# Substitutions in a minibinder against a ricin-type lectin domain protein

The starting design was a helical minibinder of 74 residues, modelled against a ricin-type beta-trefoil lectin domain-containing protein from Lentzea. All structures and outcomes described here were computed, and none was measured in an experiment.

Target sequence: MTSLRRISAAIALAAAATAFAGAGTSSAAITYDLLRNSHSAKCLDVADGSRDNKTAIVQYTCDASKSHQQWTLEQVGDGSDAVRLKVAHSGKCVDIWDSSQDPTADAIQYTCSATKWNQQFLVETTATGTTKFRARHSGLCLEIDGRNFDNKSKLHQNTCITHRAQEFTIG

Starting binder sequence: MTEPVDPRNPDFSKMNRDRARELFELFRAGGEALAPHRRRVYTLISIRLGVSHRQLAGMSVDELADALMEALRQ

Predicted starting complex, target first:
Amino acid sequence: MTSLRRISAAIALAAAATAFAGAGTSSAAITYDLLRNSHSAKCLDVADGSRDNKTAIVQYTCDASKSHQQWTLEQVGDGSDAVRLKVAHSGKCVDIWDSSQDPTADAIQYTCSATKWNQQFLVETTATGTTKFRARHSGLCLEIDGRNFDNKSKLHQNTCITHRAQEFTIG
Amino acid sequence: MTEPVDPRNPDFSKMNRDRARELFELFRAGGEALAPHRRRVYTLISIRLGVSHRQLAGMSVDELADALMEALRQ
């Protein structure tokens, strides 16, 4: 939040933000989206609903009621259109392990950072209206490992290609 | 008189509220044929305003037009 003007409006904004976050359990309940993989039709999920840093991001049978499958694309806000992918249950971000530049480096949940480019993704819409996520630090694309249709298959980064394992529907 | 809105590739540099309303009316009339293009516009709005695609799907054409104009001011 900005200046002293924001502090006066922040009393109203804090009440509105509380209404956004706190009161929204019943009223603004659809403030999150699922991220559904176009290959498997499964959804991005934090393994076992864990709140711990370094927990794997996987695909799992879609369930909109599970907070560990509920995502917000949060604008980085540095003049780019890059986003953080924030999960509702833990409030943590998709993070490429160890800021690795390597193909097949795992995607995990980790405490959100304002400055880490390995938690920031460029959002690219395909001709069919699906979405690709390109990691800002490496230039690689998020992908479900292998040609897997199974629950718990891991999310990782890999060389960007035209393949449905690298494509997601936001909804 | 302005050029018609092209829902498959809207020109955001020339967008105003009337053109935004027309865009969302075209998306409604076009159904699944225009769904990929509608989703692209929804993604832009979602990222810039922090609203979900589910919230956007429940908005009126007027609300969507206002949301698009606000997203483009970012």
């Amino acid at each position: 939040m900005t200046s002293l003007r924001r502090i006066s409006a922040a009393i109203a904004l804090a009440a509105a933000a509380t209404a956004f976050a706190g009161a929204g359990t019943s009223s603004a309940a659809i403030t999150y989206d699922l991220l559904r993989n176009s290959h498997s039709a499964k959804c991005l999920d934090v393994a076992d609903g864990s709140r711990d840093n370094k927990t794997a991001i996987v695909q799992y049978t879609c369930d909109a009621s599970k907070s560990h499958q509920q995502w917000t694309l949060e604008q980085v806000g540095d003049g780019s259109d890059a986003v953080r992918l924030k999960v509702a249950h833990s409030g943590k971000c998709v993070d490429i392990w160890d800021s690795s530049q390597d193909p097949t480096a795992d995607a995990i949940q980790y405490t959100c950072s304002a400055t880490k480019w390995n938690q920031q993704f460029l959002v690219e819409t395909t001709a069919t209206g699906t979405t690709k996520f390109r990691a800002r630090h490496s230039g690689l694309c998020l992908e479900i490992d292998g040609r897997n249709f199974d629950n718990k298959s891991k999310l990782h980064q890999n060389t960007c290609i035209t393949h449905r394992a690298q494509e997601f529907t936001i909804g | 008189m302005t050029e018609p809105v092209d829902p498959r590739n809207p020109d955001f540099s020339k967008m105003n509220r009337d053109r935004a309303r027309e865009l969302f009316e075209l998306f409604r009339a076009g159904g699944e044929a225009l769904a990929p293009h509608r989703r692209r516009v929804y993604t832009l709005i979602s990222i810039r305003l922090g609203v979900s695609h589910r919230q956007l799907a429940g908005m009126s054409v007027d609300e969507l037009a206002d949301a698009l104009m606000e997203a483009l001011r970012q």

The binder's second helix lay across the target's strands and adjoining loops. Its Pro36 rested on target Thr128, Arg40 on target Thr125, and Ile47 on target Val83 and Val123, while its Arg48 formed a salt bridge with target Asp81. In the following loop, binder Ser52 sat against target Thr31 and Tyr32.

At the start of the binder's third helix, His53 and Arg54 hydrogen-bonded through their backbone to target Asp33. Their side chains bonded to the target backbone at Ile170 and Gly171, respectively. Binder Gln55 lay against target Ile30 and Thr31.

## Leu49 to Ala

The first candidate changed binder Leu49 to Ala, and the modelled interface improved. Neither side chain at this second-helix position made a lasting contact with the target, so the effect was probably indirect. As the binder shifted, its Arg39 reached target Gly129 and its Ser52 hydrogen-bonded to target Thr31, although its His53 lost the bond to target Ile170. Ala49 was carried forward.

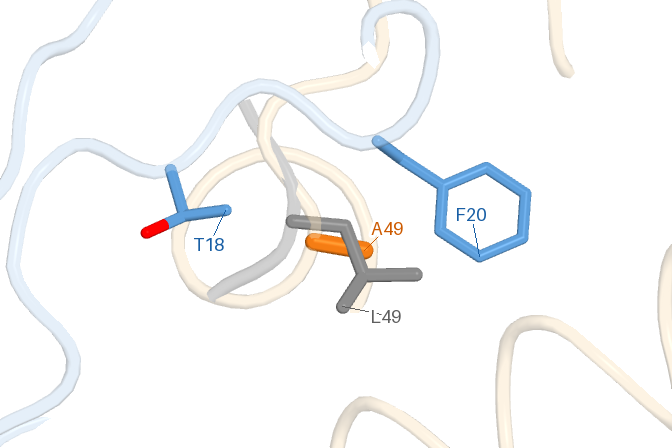
Binder Leu49 to Ala, with the old side chain in gray, the new one in orange, and target Thr18 and Phe20 in blue. Only one of the repeated predictions is pictured each time, with dashes for its possible hydrogen bonds; only those that persist from model to model count as bonds in the text.

## Arg48 to Ala

Changing binder Arg48 to Ala was computed to be unfavorable. In the best design so far, this arginine only grazed target Ile7 and Gln75, so a broken salt bridge does not explain the result. Alanine still brushed Gln75, but the binder moved and its Arg39 left target Gly129. The positive charge may have helped orient the second helix, and Arg48 was retained.

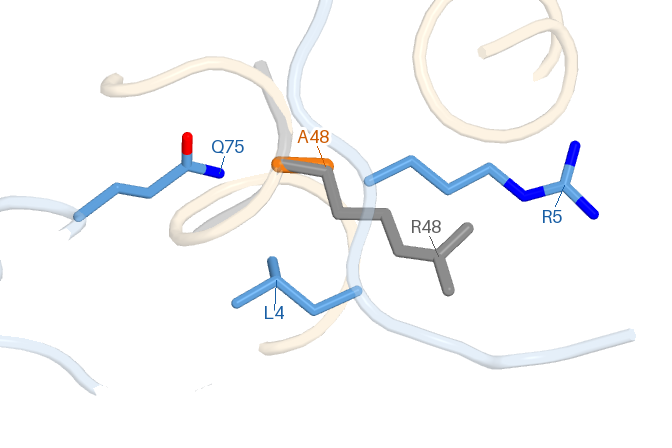
Binder Arg48 to Ala, shown with target Leu4, Arg5 and Gln75.

## Arg54 to Phe

With binder Arg54 changed to Phe, the candidate ranked far worse. Arginine had tied the third helix to target Asp33 and Gly171 through hydrogen bonds, whereas phenylalanine merely skimmed Asp33. A phenyl ring cannot replace arginine's hydrogen-bond donors, and even the bond from the binder's backbone disappeared, suggesting that the ring unseated this segment. The substitution was discarded.

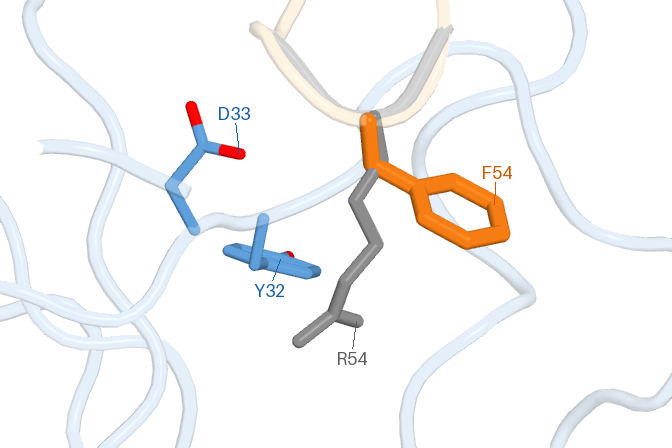
Binder Arg54 to Phe, shown with target Tyr32 and Asp33.

## Asn9 to Gln

The substitution of binder Asn9 to Gln left the ranking about the same. This loop residue had lightly touched target Ser3, and the longer amide found no regular partner. The position appeared to contribute little, and Asn9 stayed.

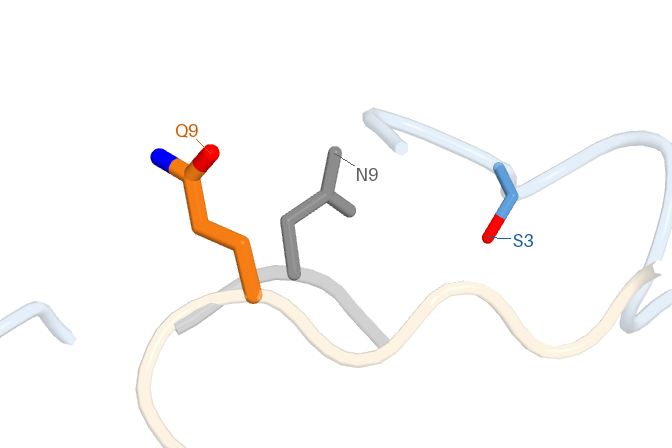
Binder Asn9 to Gln, shown with target Ser3.

## Pro36 to Leu

The modelled interface deteriorated sharply when binder Pro36 was changed to Leu. Leucine kept proline's contact with target Thr128 and added Gly129. However, nearby binder Arg39 lost both its hydrogen bond to the Thr128 backbone and its contact with Gly129. The compact, rigid proline may have seated the second helix against this target loop in a way that leucine could not. Pro36 was kept.

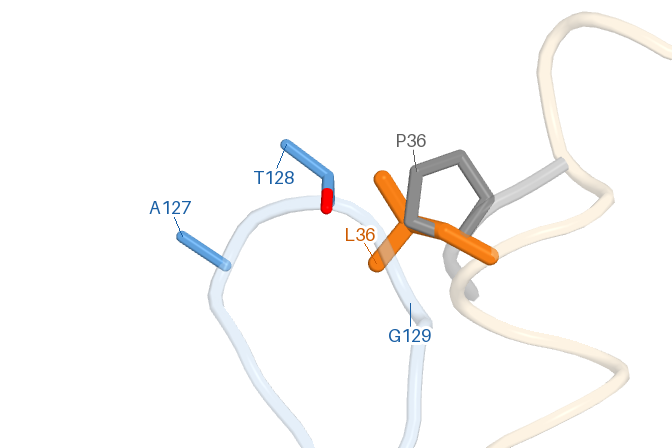
Binder Pro36 to Leu, shown with target Ala127, Thr128 and Gly129.

## Thr43 to Asn and Ala49 to Gln

A candidate combining binder Thr43 to Asn with Ala49 to Gln ranked about level with the best design so far. Where threonine had only brushed the target's strands, asparagine lay against target Val123 and hydrogen-bonded to Thr125. Binder Gln49 reached target Leu4, and the Arg48 salt bridge to target Asp81 returned. Losses elsewhere, including the bond from binder Arg39 to target Thr128, may have offset these gains. Neither substitution was adopted.

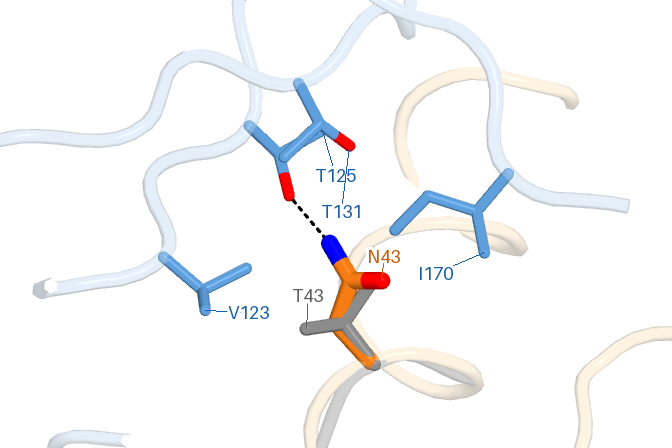
Binder Thr43 to Asn, shown with target Val123, Thr125, Thr131 and Ile170.

## Ser52 to Val

Changing binder Ser52 to Val was computed to be roughly neutral. Lacking a hydroxyl, valine gave up the hydrogen bond to target Thr31, but it extended the loop's contact from target Thr31 and Tyr32 to Asp33. Binder Arg48 also regained its salt bridge, while binder Arg39 lost its hold. The exchange apparently balanced out, and serine remained.

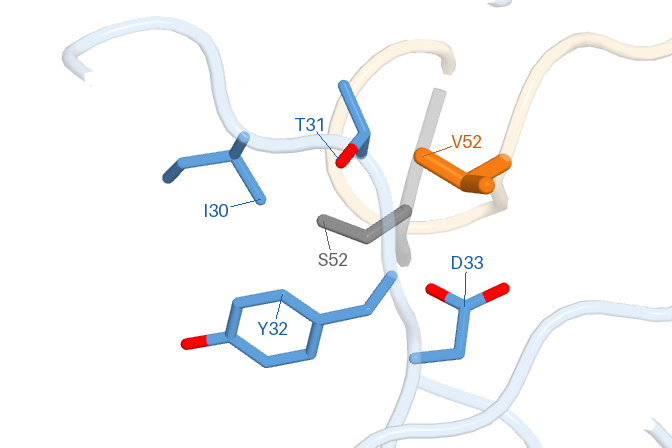
Binder Ser52 to Val, shown with target Ile30, Thr31, Tyr32 and Asp33.

## Val51 to Trp and Glu70 to Val

Together, binder Val51 to Trp and Glu70 to Val made the modelled interaction weaker. Neither original residue had a persistent target contact. Tryptophan reached from the loop to target Ala23, while the new valine in the fourth helix stayed clear. Binder Ile47 lost contact with target Leu73 and Gln75, perhaps because the bulky ring shifted the binder, but the effects of the two substitutions could not be separated. Both were dropped.

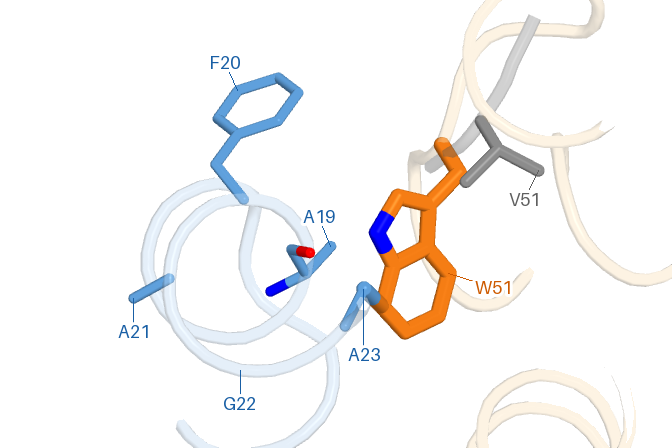
Binder Val51 to Trp, shown with the target stretch from Ala19 to Ala23.

## Arg48 to Glu

Reversing a charge by changing binder Arg48 to Glu was computed to be strongly unfavorable. Glutamate made only glancing contacts with target Ser8 and Gln75, and binder Ile47 came away from target Val83. New hydrogen bonds elsewhere did not compensate. Arginine ranked above alanine and glutamate fared worst, a pattern consistent with a preference for positive charge near target Asp81. Arg48 again stayed.

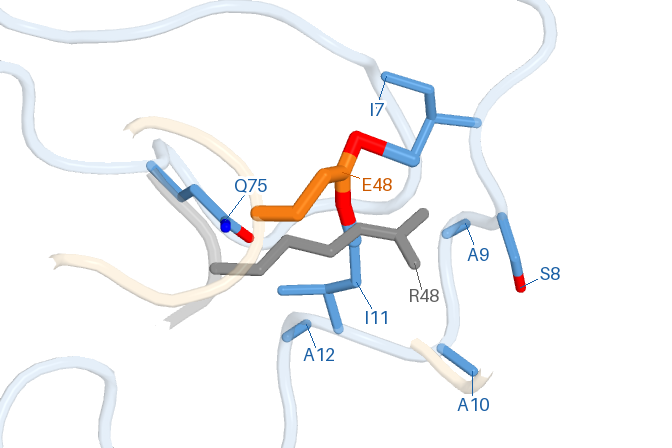
Binder Arg48 to Glu, shown with target Gln75 and the stretch from Ile7 to Ala12.

## Gln55 to Ala and Met59 to Gly

The candidate carrying binder Gln55 to Ala and Met59 to Gly ranked better. Glutamine in the third helix had hydrogen-bonded to target Thr31, and methionine in the next loop had rested on target Phe20. Their small replacements made only faint contacts. The binder resettled, however, bringing its Leu56 onto Phe20 and restoring the Arg48 salt bridge to target Asp81. Removing bulk may have allowed this fit, though neither substitution can be credited alone. Both were carried forward.

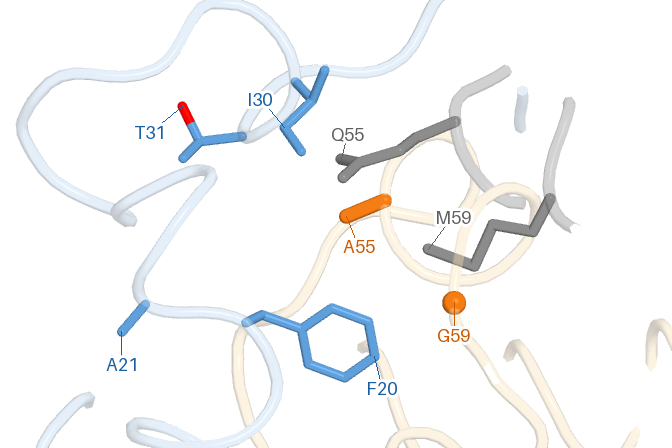
Binder Gln55 to Ala and Met59 to Gly, shown with target Phe20, Ala21, Ile30 and Thr31.

## Arg54 to Lys and Ala55 to Leu

The modelled interface deteriorated with binder Arg54 to Lys and Ala55 to Leu. Lysine preserved the backbone hydrogen bond to target Asp33 but lost both the bond and the packing at target Gly171. Leucine made fuller contact with target Phe20 than alanine had. As with Phe54, losing Gly171 was a plausible cost, although the added bulk of leucine might also have contributed. The pair was set aside.

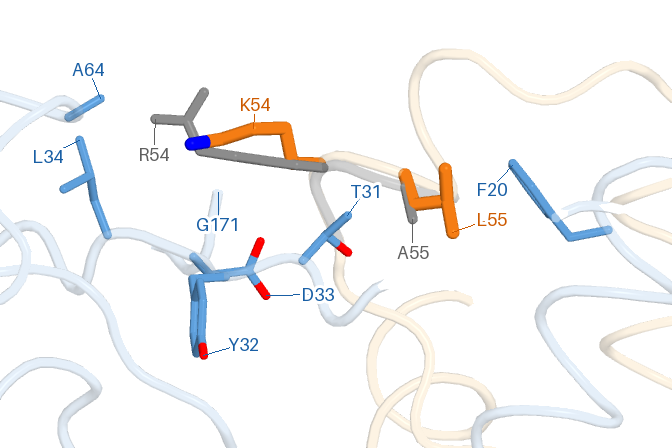
Binder Arg54 to Lys and Ala55 to Leu, shown with target residues including Phe20, Asp33 and Gly171.

## Ser52 to Ala and Leu56 to Phe

Binder Ser52 to Ala, paired with Leu56 to Phe, made the modelled interaction much weaker. Alanine still sat against target Thr31 and Tyr32, but could not form the hydrogen bond that serine now made to the backbone of target Ile30. Phenylalanine, like leucine, contacted target Phe20. The missing hydroxyl, the larger ring or both could have been responsible, and neither substitution was kept.

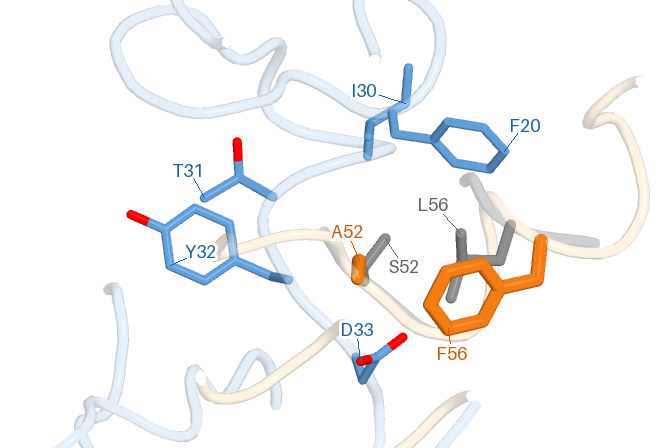
Binder Ser52 to Ala and Leu56 to Phe, shown with target Phe20 and Ile30 through Asp33.

## Glu70 to Leu

The ranking hardly moved when binder Glu70 was changed to Leu. By this stage, the fourth-helix glutamate lay against target Leu13 and Ala16, and leucine met target Ala12 and Leu13 instead. A nonpolar side chain might seem better suited to these neighbors, but exchanging one set of contacts for a similar one brought no predicted advantage. Glu70 remained.

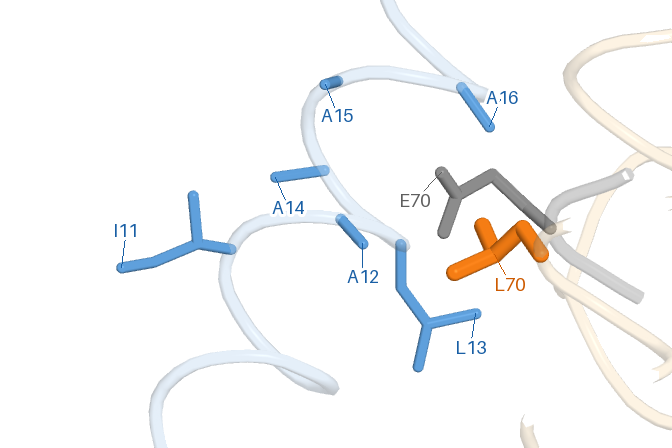
Binder Glu70 to Leu, shown with the target stretch from Ile11 to Ala16.

## Arg39 to Tyr

Changing binder Arg39 to Tyr made the modelled interaction stronger. In the best design so far, this second-helix arginine only skimmed target Thr128 and Gly129. Tyrosine nestled among target Thr125, Gly129, Thr130, Thr169 and Ile170, and hydrogen-bonded to target Thr131 and the Ile170 backbone. A flat ring tipped with a hydroxyl probably suited this threonine-rich site, which offered both packing surface and polar partners. Tyr39 was carried forward.

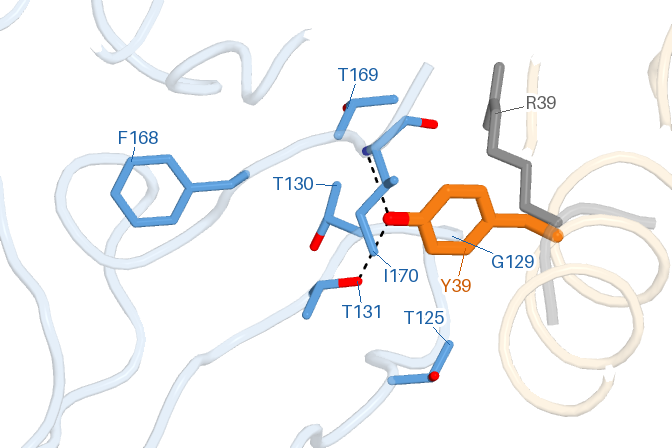
Binder Arg39 to Tyr, shown with target residues including Thr125, Thr131, Thr169 and Ile170.

## Leu56 to Phe

On its own, binder Leu56 to Phe ranked worse. Leucine had leaned on target Phe20, whereas phenylalanine held no stable contact. Binder Ala67 also left Phe20, and binder Ile47 left target Asp81. The rigid ring seemed to fit the third helix's packing less well, so it may also have contributed to the earlier decline alongside Ala52. Leu56 was retained.

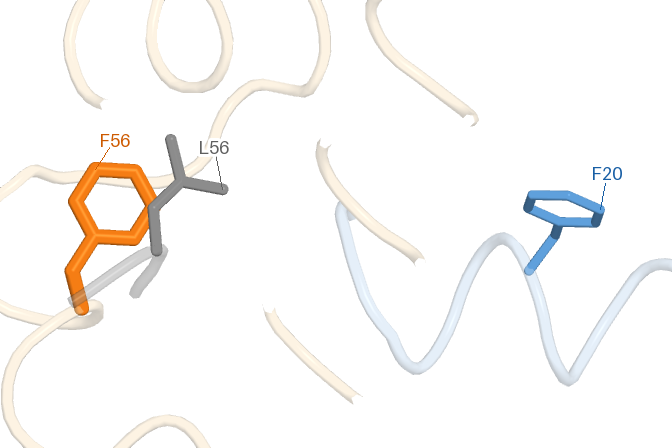
Binder Leu56 to Phe, shown with target Phe20.

## Gly59 to Phe

The substitution of binder Gly59 to Phe was computed to make little difference. Glycine had scarcely reached target Phe20, while the new ring extended from the loop onto target Phe20 and Ser27. Binder Ala55 and Leu56 lost their own contacts with Phe20, so the ring apparently replaced existing packing without improving it. Gly59 stayed.

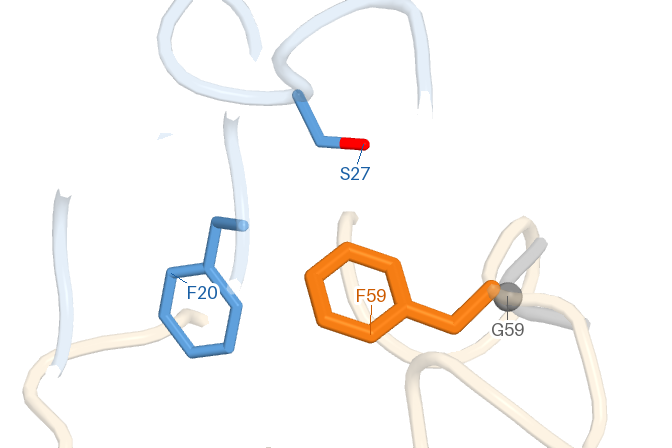
Binder Gly59 to Phe, shown with target Phe20 and Ser27.

## The final design

The best design overall was the candidate that introduced Arg39 to Tyr, which also carried Leu49 to Ala, Gln55 to Ala and Met59 to Gly. It ranked far better than the starting design, and its interface was predicted with confidence.

Final binder sequence: MTEPVDPRNPDFSKMNRDRARELFELFRAGGEALAPHRYRVYTLISIRAGVSHRALAGGSVDELADALMEALRQ

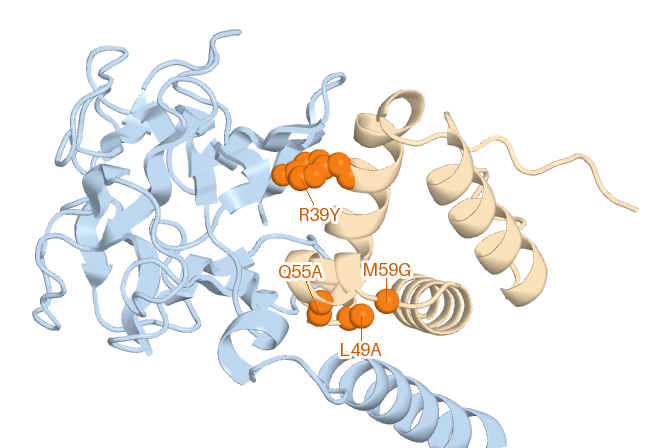
The final complex, with the target in pale blue, the binder in pale orange, and side chains that differ from the start as orange spheres.

## What the predictions favor

Along the binder's second helix, the predictions favor compact Pro36 against target Thr128, and Tyr39 for combined packing and hydrogen bonding around target Thr131 and Ile170. They also favor positively charged Arg48 near target Asp81. Binder Ile47 supplies nonpolar contact with target Val83 and Val123, although it was never varied.

Binder Ser52, His53 and Arg54 form a polar anchor to target Ile30, Asp33, Ile170 and Gly171, with arginine preferred among the residues tried at position 54. Target Phe20 offers a hydrophobic center for binder Val51, Ala55, Leu56 and the fourth helix. Alanine is favored over leucine at binder position 49, and small residues at 55 and 59 are favored as a pair over the originals, though Gln49 (alongside Asn43) and Phe59 were tolerated.

The predictions argue against leucine at binder position 36, alanine or especially glutamate at 48, and phenylalanine at 54 or 56. They favor a larger side chain where it adds contacts without displacing those its neighbors already make.